Mutating an antibody Fv against gamma-glutamylcyclotransferase

The target was a bacterial gamma-glutamylcyclotransferase: MKHPKVWTFFYGSYINLNVLHQVDLVPEHYEVARLNGFDIQIRPLANLVRSDQHCVYGIVATATHDELKRLYAHAEHVLGGVYLPEAVLTVTPDRAIRPALCYISPSMNTKPAANDYIDRIVGPARKFGFPTWYIDRLERFRP

The starting Fv, with its heavy and light chains each numbered sequentially, was: VH: EVQLVESGGGLVQPGGSLRLSCAASGFTFSFPQMHWVRQAPGKGLEWVAAIILMNDKTYYADSVKGRFTISADTSKNTAYLQMNSLRAEDTAVYYCSRGYLVSDDVVWGQGTLVTVSS VL: DIQMTQSPSSLSASVGDRVTITCRASQDIGRLLAWYQQKPGKAPKLLIYSASTLQSGVPSRFSGSRSGTDFTLTISSLQPEDFATYYCQQYIKKPWTFGQGTKVEIK

Here is the predicted structure of the unmutated complex.
Amino acid sequence: MKHPKVWTFFYGSYINLNVLHQVDLVPEHYEVARLNGFDIQIRPLANLVRSDQHCVYGIVATATHDELKRLYAHAEHVLGGVYLPEAVLTVTPDRAIRPALCYISPSMNTKPAANDYIDRIVGPARKFGFPTWYIDRLERFRP
Amino acid sequence: EVQLVESGGGLVQPGGSLRLSCAASGFTFSFPQMHWVRQAPGKGLEWVAAIILMNDKTYYADSVKGRFTISADTSKNTAYLQMNSLRAEDTAVYYCSRGYLVSDDVVWGQGTLVTVSS
Amino acid sequence: DIQMTQSPSSLSASVGDRVTITCRASQDIGRLLAWYQQKPGKAPKLLIYSASTLQSGVPSRFSGSRSGTDFTLTISSLQPEDFATYYCQQYIKKPWTFGQGTKVEIK
């Protein structure tokens, strides 16, 4: 490892590793994870709100600070979303607690999500084997 | 399938105005971005303007800033380029293009010619 | 702004030749570079995105590569339909910028 890496939790269109690779972010390690105490909203982009009754599925992946800076600059310029890091505790499949950065938008104008944006989240979510009830929740954000 | 069709080009005198339209079909006109790119006769491609469809944020090349305005009407699946204070150097074929999240195909229209000449 | 410097401006080649076109970005753009082919009177056609990924339907004789901020488009065996102008484009941030183009002409 040439530069320090941190775990980062992805829950939107960046759960697709091919998208990460296209912005020159190639995680050395990644796995499915769950984030308790948050709920997903997709209006119009994926974002999180605090909720003690919900959880969010995603992937945790290793990244450098420079990779994350590049990724979230790209998100702003391509998607129009501004996301800021927050420290979170994720749960891995082996029930270990994994501290991670999680990028959350502090504000977002509420609009319906685009169908093809939802597809870019649901496709990888199915491939990673997220629970069917969670996939169904993602699908409900379609306009 | 997926198509973009530009219209509104033509001959105009310097200082004049034109409004270009870009009609989309075969996809939902709500994600992610629309762009205008131009090409002067015998010259290369020059990016002109973009709009991010989900928040209406706009961007312009310095050469057109203050003179051109990009907009979109998602209910009509149409993007627009309002061109004011036209100059001879604005003479070009204007293409509209759909921008994508990094992994997907782009879509280009066939272009519409704008000629600015006395 | 990110400047894209493309070379050569033009080249002459014969059918069957290996053709190499280069493009340099003035700053780091990661893999966010596309190659387009354009024939007279037509819209640009996307050949390669993400520096090296072929667009669907593009012949395998086209390939792209990256070394830092230097990018290369290669046509392994030039065909008659490949005589065109080629452009690189960065799409990491706005303004999007294109190389000045490389015209590939029949020798």

None of these binders was made or assayed; all structures and outcomes are computed predictions.

Round 1. Heavy Phe31→Arg + heavy Asp56→Trp + light Arg31→Trp sent predicted binding far down from the starting design. Heavy Phe31 had rested against target Leu79, Ala114, Asp116 and Tyr117, while heavy Asp56 and light Arg31 had formed salt bridges with target Lys111 and Asp24, respectively. The variant could not be placed reliably, so its contacts were unknown and no single mutation could be blamed. The starting design was retained.

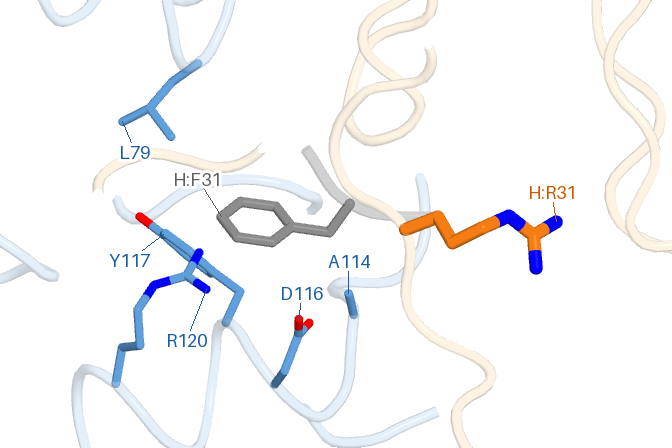
Heavy Phe31→Arg near target Leu79, Ala114, Asp116 and Tyr117, with the old side chain gray, the new one orange and target residues blue. The close-ups each come from a single predicted structure, whose polar contacts are dashed; a bond that most other predictions lack is treated as absent in the text.

Round 2. Heavy Asn55→Met + heavy Leu101→Glu + light Asp28→Gln were predicted to favor binding. In CDR-H2, Met55 exchanged a hydrogen bond to the target Gly80 backbone for packing against target Pro44, Leu45 and Gly80, a nonpolar patch suited to methionine. In CDR-H3, Leu101 had touched target Leu79, whereas glutamate lay against target His74 and Val78 and paired with Arg120. Light Gln28 gave up a salt bridge to target Arg70, and heavy Arg98 lost one to target Asp116. The gains apparently outweighed the losses, and all three mutations were carried forward.

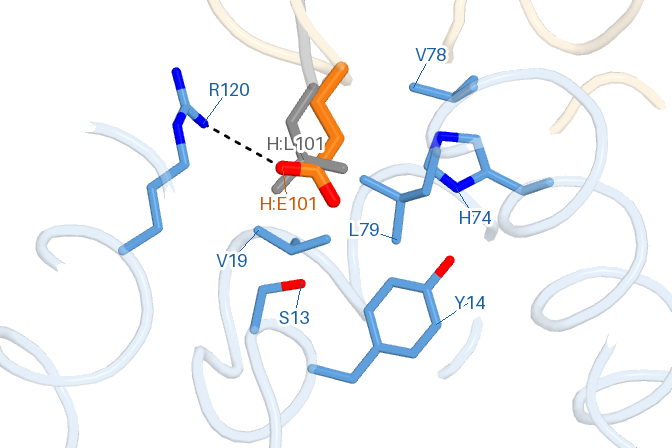
Heavy Leu101→Glu among target Ser13, His74, Val78, Leu79 and Arg120.

Round 3. On this prediction, heavy Phe31→Leu + heavy Ile52→Tyr + heavy Val102→Trp would make binding much weaker than in the best design so far. Heavy Leu31 only grazed target Ala114 and Asp116, losing the ring's contacts with Tyr117 and Arg120. Heavy Tyr52 still met target Val78 and Leu79, and heavy Trp102 reached target Tyr14, Val19, His74 and Arg120. Hydrogen bonds to target Glu76 and His77 disappeared elsewhere, suggesting that the added bulk shifted neighboring loops. The set was dropped.

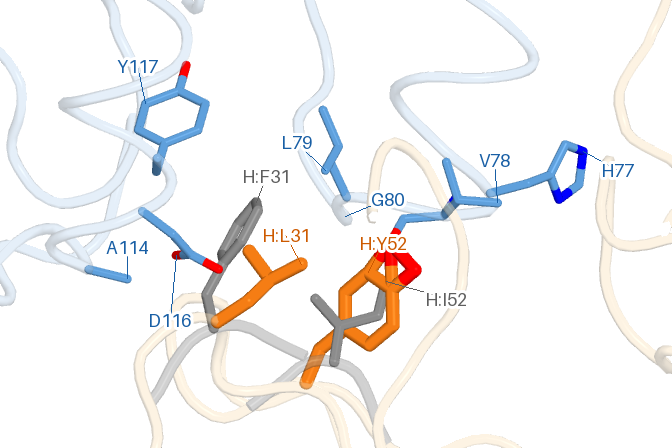
Heavy Ile52→Tyr + heavy Phe31→Leu with target Val78, Leu79, Ala114, Asp116 and Tyr117.

Round 4. Light Ile29→Gln left predicted binding about level with the best design so far. This CDR-L1 isoleucine had only brushed target Gln22, and glutamine found no lasting partner. Light Ile92 gained contact with target Val23 without evident benefit, and the mutation was not kept.

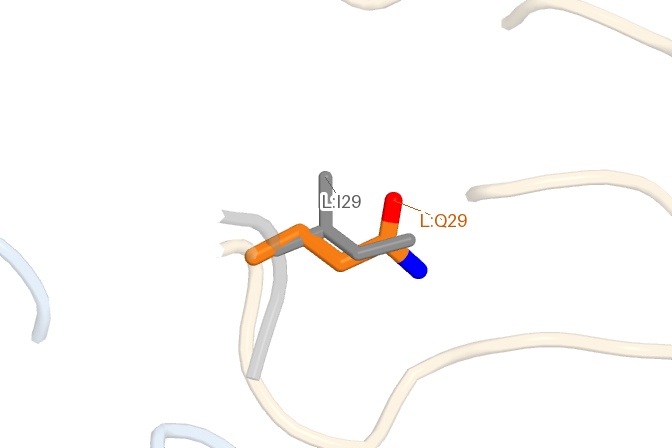
Light Ile29→Gln, with no target residue near enough to draw.

Round 5. Light Lys94→Leu, within CDR-L3, favored binding in the model. Leucine kept the hydrogen bond from its own backbone to target His77 and replaced the lysine side chain's hydrogen bond with packing on that histidine. Heavy Ile52 also reached target His77, heavy Met55 reached target Met108, and heavy Glu101 bonded to target Ser13. A nonpolar neighbor seemed to suit His77 better than a flexible, charged one. The mutation was carried forward.

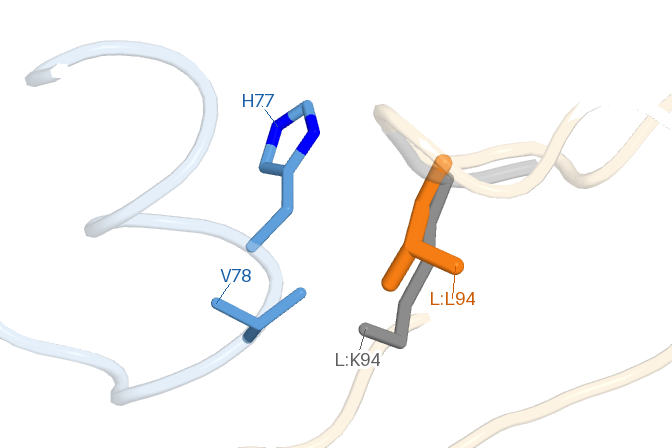
Light Lys94→Leu beside target His77 and Val78.

Round 6. As modelled, heavy Val102→Leu + heavy Asp104→Tyr + light Ile92→Thr would make binding weaker. Heavy Leu102 stayed on target Val19 but traded Gln22 for Arg120, and neither residue at heavy 104 held a stable contact. Light Thr92 preserved the backbone hydrogen bond to target His74 but lost isoleucine's packing against Val23, Arg70 and His74. That loss was a plausible cause, though it was not isolated. The set was discarded.

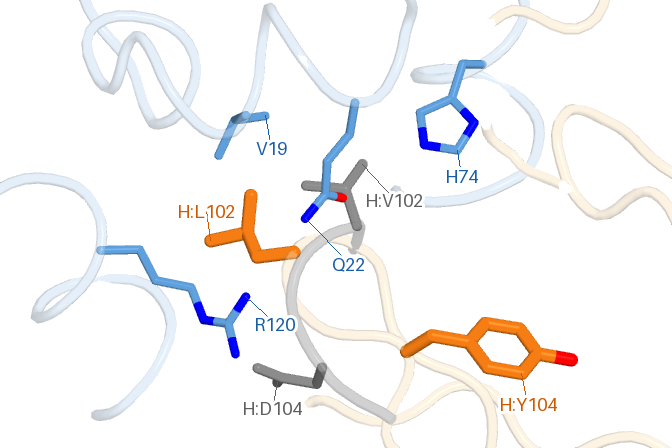
Heavy Val102→Leu + heavy Asp104→Tyr with target Val19, Gln22, His74 and Arg120.

Round 7. Heavy Met54→Phe brought predicted binding down from the best design so far. Methionine had lain against target Pro44, Leu45, Ala114 and Tyr117, with its backbone bonded to Lys111. Phenylalanine retained only Pro44 and Leu45, and nearby CDR-H2 residues lost contacts too. A rigid ring probably could not follow the surface as the flexible chain had, so methionine stayed.

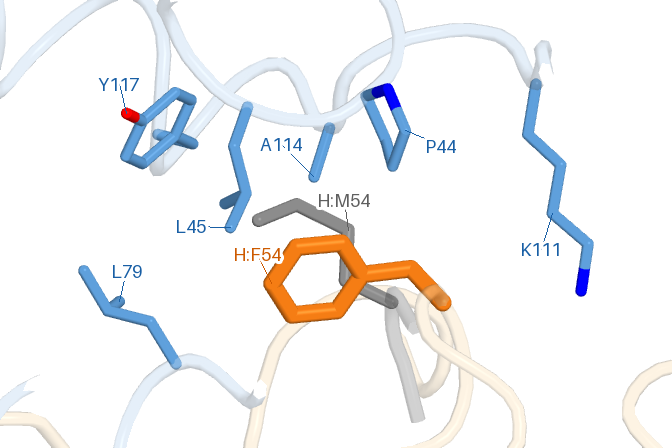
Heavy Met54→Phe among target Pro44, Leu45, Lys111, Ala114 and Tyr117.

Round 8. Heavy Met54→Phe + heavy Glu101→Leu were predicted to disfavor binding strongly. Heavy Phe54 again covered less of the target. Heavy Leu101 touched target His74 and Val78 but lost the hydrogen bonds to Ser13 and His74 and the salt bridge to Arg120. Because the pair fared worse than Phe54 alone, glutamate appeared to suit this polar site better than leucine. Neither mutation was kept.

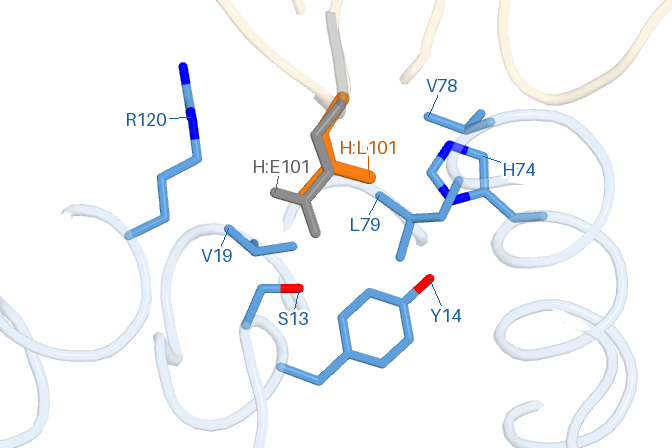
Heavy Glu101→Leu among target Ser13, His74, Val78 and Arg120.

Round 9. On this prediction, heavy Ile52→Arg + heavy Met54→Tyr would make binding much weaker. Heavy Ile52 had nestled against target His77, Val78 and Leu79. A charge beside that largely nonpolar stretch and another ring at heavy 54 could both have been costly, but the model gave no dependable arrangement from which to judge. Both were discarded.

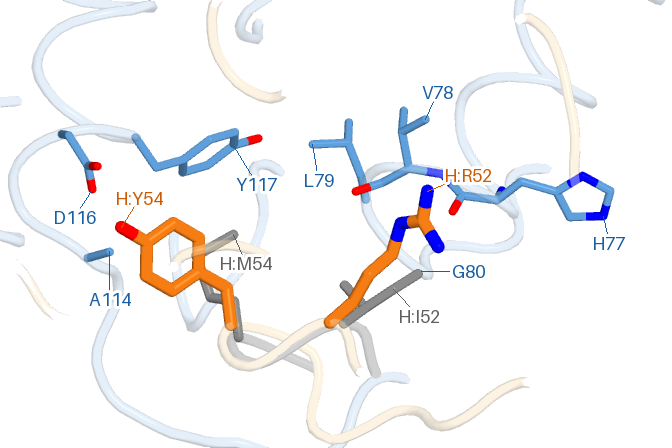
Heavy Ile52→Arg + heavy Met54→Tyr, overlaid on the earlier design's pose, with target His77, Val78, Leu79, Ala114 and Tyr117.

Round 10. Heavy Tyr100→Glu + light Gly30→Asn + light Ile92→Thr lowered predicted binding. Two marginal positions gained partners: heavy Glu100 paired with target Arg120, and light Asn30 touched target Val23 and bonded to Arg70. However, light Thr92 lost both isoleucine's packing and its backbone bond to target His74, while heavy Ile52 and Met54 also shed contacts. The new polar interactions seemingly did not repay those losses, and the set was dropped.

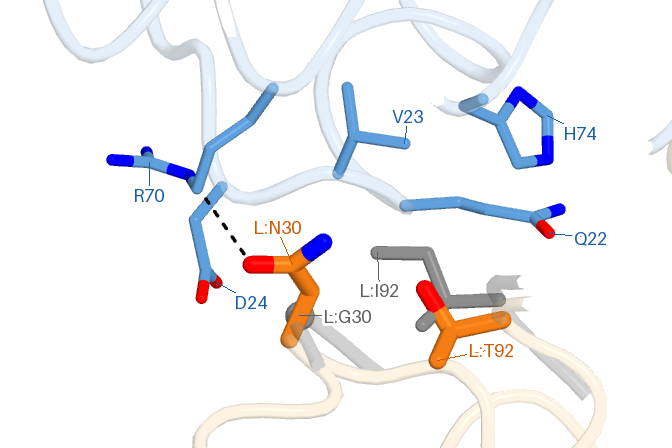
Light Gly30→Asn + light Ile92→Thr with target Val23, Asp24, Arg70 and His74.

Round 11. Heavy Phe31→Asn + heavy Glu101→Ser + heavy Ser103→Asn disfavored binding in the model. Of the ring's broad footprint, heavy Asn31 kept only target Ala114. Heavy Ser101, short and uncharged, lost glutamate's hydrogen bonds and its salt bridge to target Arg120, and heavy Asn103 made no persistent contact. The result agreed with a role for Glu101, although the causes could not be separated. None was retained.

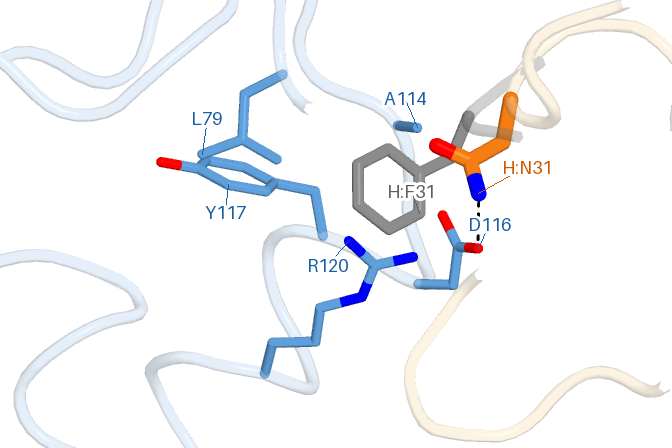
Heavy Phe31→Asn near target Leu79, Ala114, Asp116, Tyr117 and Arg120.

Round 12. By this calculation, light Gly30→Ser would leave binding essentially unchanged. Where glycine had merely skimmed the surface, serine packed against target Val23 and Asp24 and hydrogen-bonded to the Val23 backbone and to Arg70. Heavy Glu101 meanwhile lost its bond to target Ser13. That loss, or the cost of stripping water from a hydroxyl, may have offset the gains. Glycine stayed.

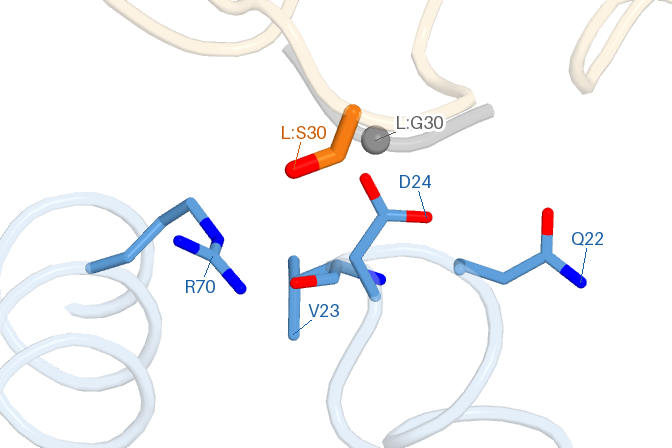
Light Gly30→Ser beside target Gln22, Val23, Asp24 and Arg70.

Round 13. Heavy Phe31→Asp + heavy Asp56→Asn + light Lys93→Arg left predicted binding roughly flat. Heavy Asp31 packed only against target Ala114 and sat near the like charge of Asp116. Heavy Asn56 lost the salt bridge to target Lys111, while light Arg93 touched target His77 as lysine had. The contacts did not explain why this was tolerated, but the result cautioned against blaming earlier declines on the loss of heavy Phe31 alone. The set was not adopted.

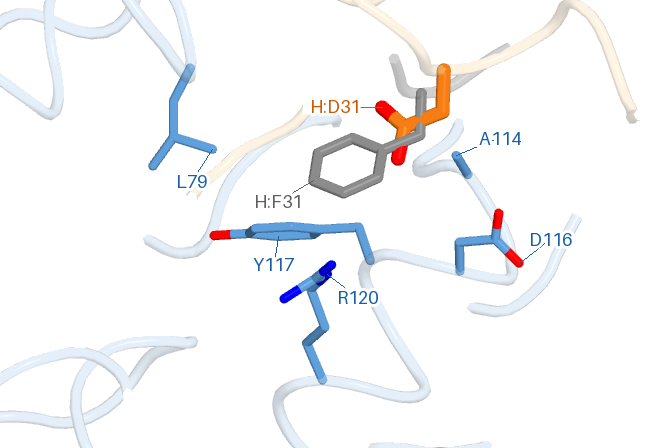
Heavy Phe31→Asp near target Leu79, Ala114, Asp116, Tyr117 and Arg120.

Round 14. Heavy Ile52→Ser, within CDR-H2, was predicted to disfavor binding. Serine bonded to the backbone of target Leu79 but surrendered the packing against His77, Val78 and Leu79. Elsewhere, heavy Gln33 gained a hydrogen bond and heavy Glu101 lost one. This single change suggested that a fitted aliphatic side chain was worth more here than a polar bond. Isoleucine was retained.

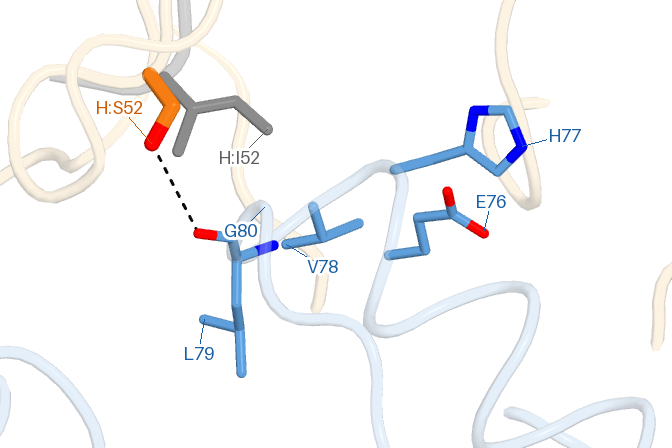
Heavy Ile52→Ser beside target His77, Val78, Leu79 and Gly80.

Round 15. On this prediction, heavy Asp56→Glu + light Lys93→Phe would make binding stronger. The longer acid at heavy 56 preserved the salt bridge to target Lys111. Light Lys93 had touched only target His77, whereas phenylalanine spread across Ala73, His74 and His77, a helical surface whose methyl group and rings suit an aromatic partner. Heavy Tyr100 also settled against target Arg120. The wider packing offered a likely explanation, though neither mutation was tried alone. Both were carried forward.

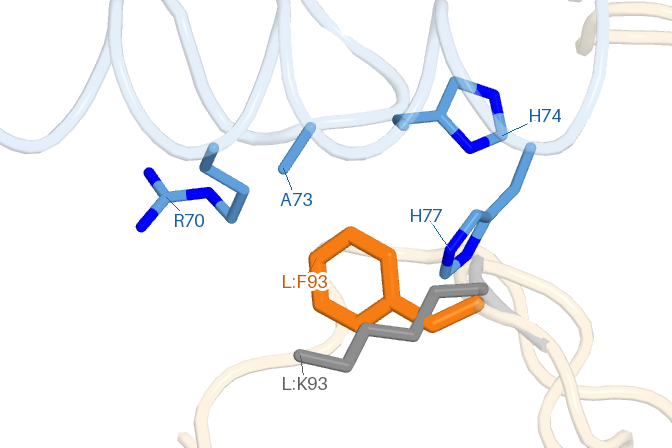
Light Lys93→Phe with target Arg70, Ala73, His74 and His77.

Round 16. Heavy Pro32→Ile kept predicted binding about even with the best design so far. This CDR-H1 proline had scarcely reached target Asp116, and isoleucine held no contact, consistent with a peripheral position. Proline stayed.

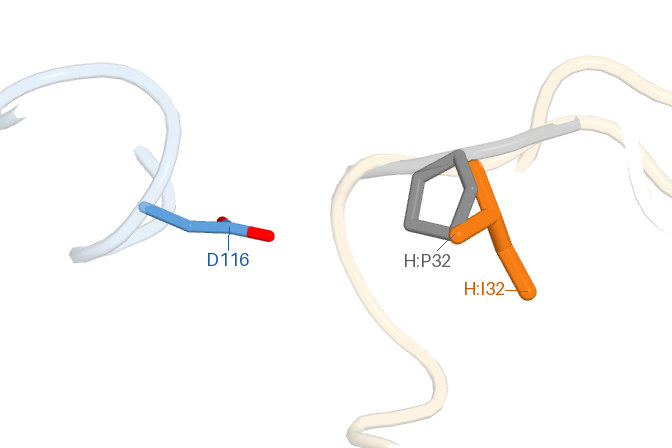
Heavy Pro32→Ile near target Asp116.

Round 17. Heavy Asp104→Pro + light Leu94→Phe had a roughly neutral influence on modelled binding. Proline removed a salt bridge that heavy Asp104 had by then formed with target Arg120, while heavy Arg98 regained its bridge to target Asp116, perhaps in compensation. Light Phe94 reproduced leucine's packing and backbone bond with target His77. The pair was not adopted.

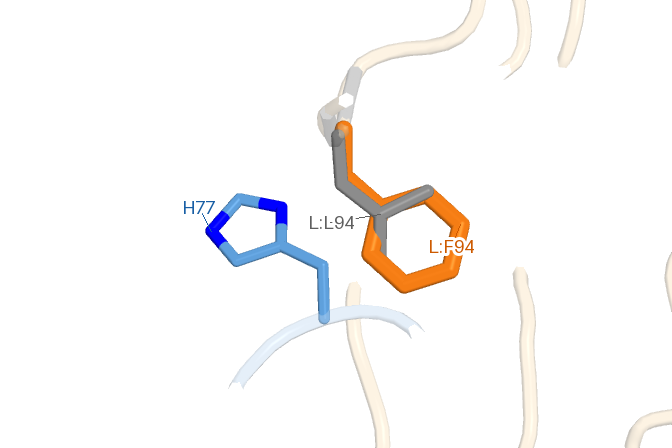
Light Leu94→Phe beside target His77.

The best design overall came from round 15, with a confidently modelled interface and predicted binding far better than at the start. It carried heavy Asn55→Met + heavy Asp56→Glu + heavy Leu101→Glu + light Asp28→Gln + light Lys93→Phe + light Lys94→Leu.

Its sequence was: VH: EVQLVESGGGLVQPGGSLRLSCAASGFTFSFPQMHWVRQAPGKGLEWVAAIILMMEKTYYADSVKGRFTISADTSKNTAYLQMNSLRAEDTAVYYCSRGYEVSDDVVWGQGTLVTVSS VL: DIQMTQSPSSLSASVGDRVTITCRASQQIGRLLAWYQQKPGKAPKLLIYSASTLQSGVPSRFSGSRSGTDFTLTISSLQPEDFATYYCQQYIFLPWTFGQGTKVEIK

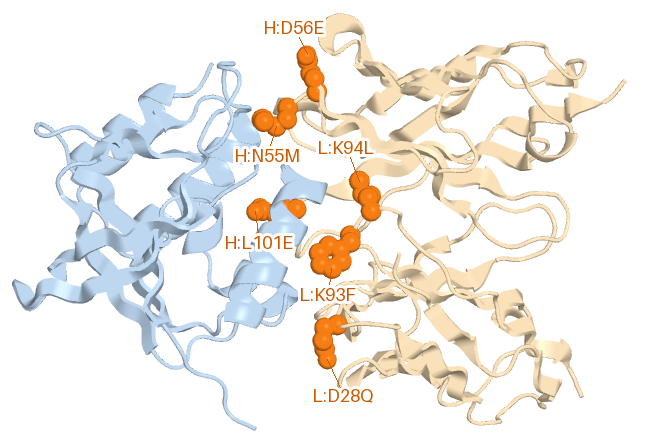
The whole final complex, with the target pale blue, the binder pale orange and side chains that differ from the start as orange spheres.

The predictions favored nonpolar packing along target Ala73 to Gly80. The clearest cases were an aliphatic residue at heavy 52 and a hydrophobic one at light 94. Phenylalanine at light 93 and isoleucine at light 92 also featured, though their support came from combined mutations. Against target Pro44 and Leu45, the models preferred flexible methionine at heavy 54, accompanied in the best design by another at heavy 55.

Among polar residues, the predictions favored glutamate at heavy 101, which in the final model bonded to target Ser13 and His74 while heavy Asp104 paired with target Arg120. Heavy Phe31 and an acid at heavy 56 also contacted the target, but one combination replaced both without a clear predicted cost. The predictions argued against a ring at heavy 54, serine at heavy 52 and, less certainly, bulky or charged residues at heavy 52, larger residues at heavy 102 and threonine at light 92. Extra hydrogen bonds around light 30 brought no predicted gain.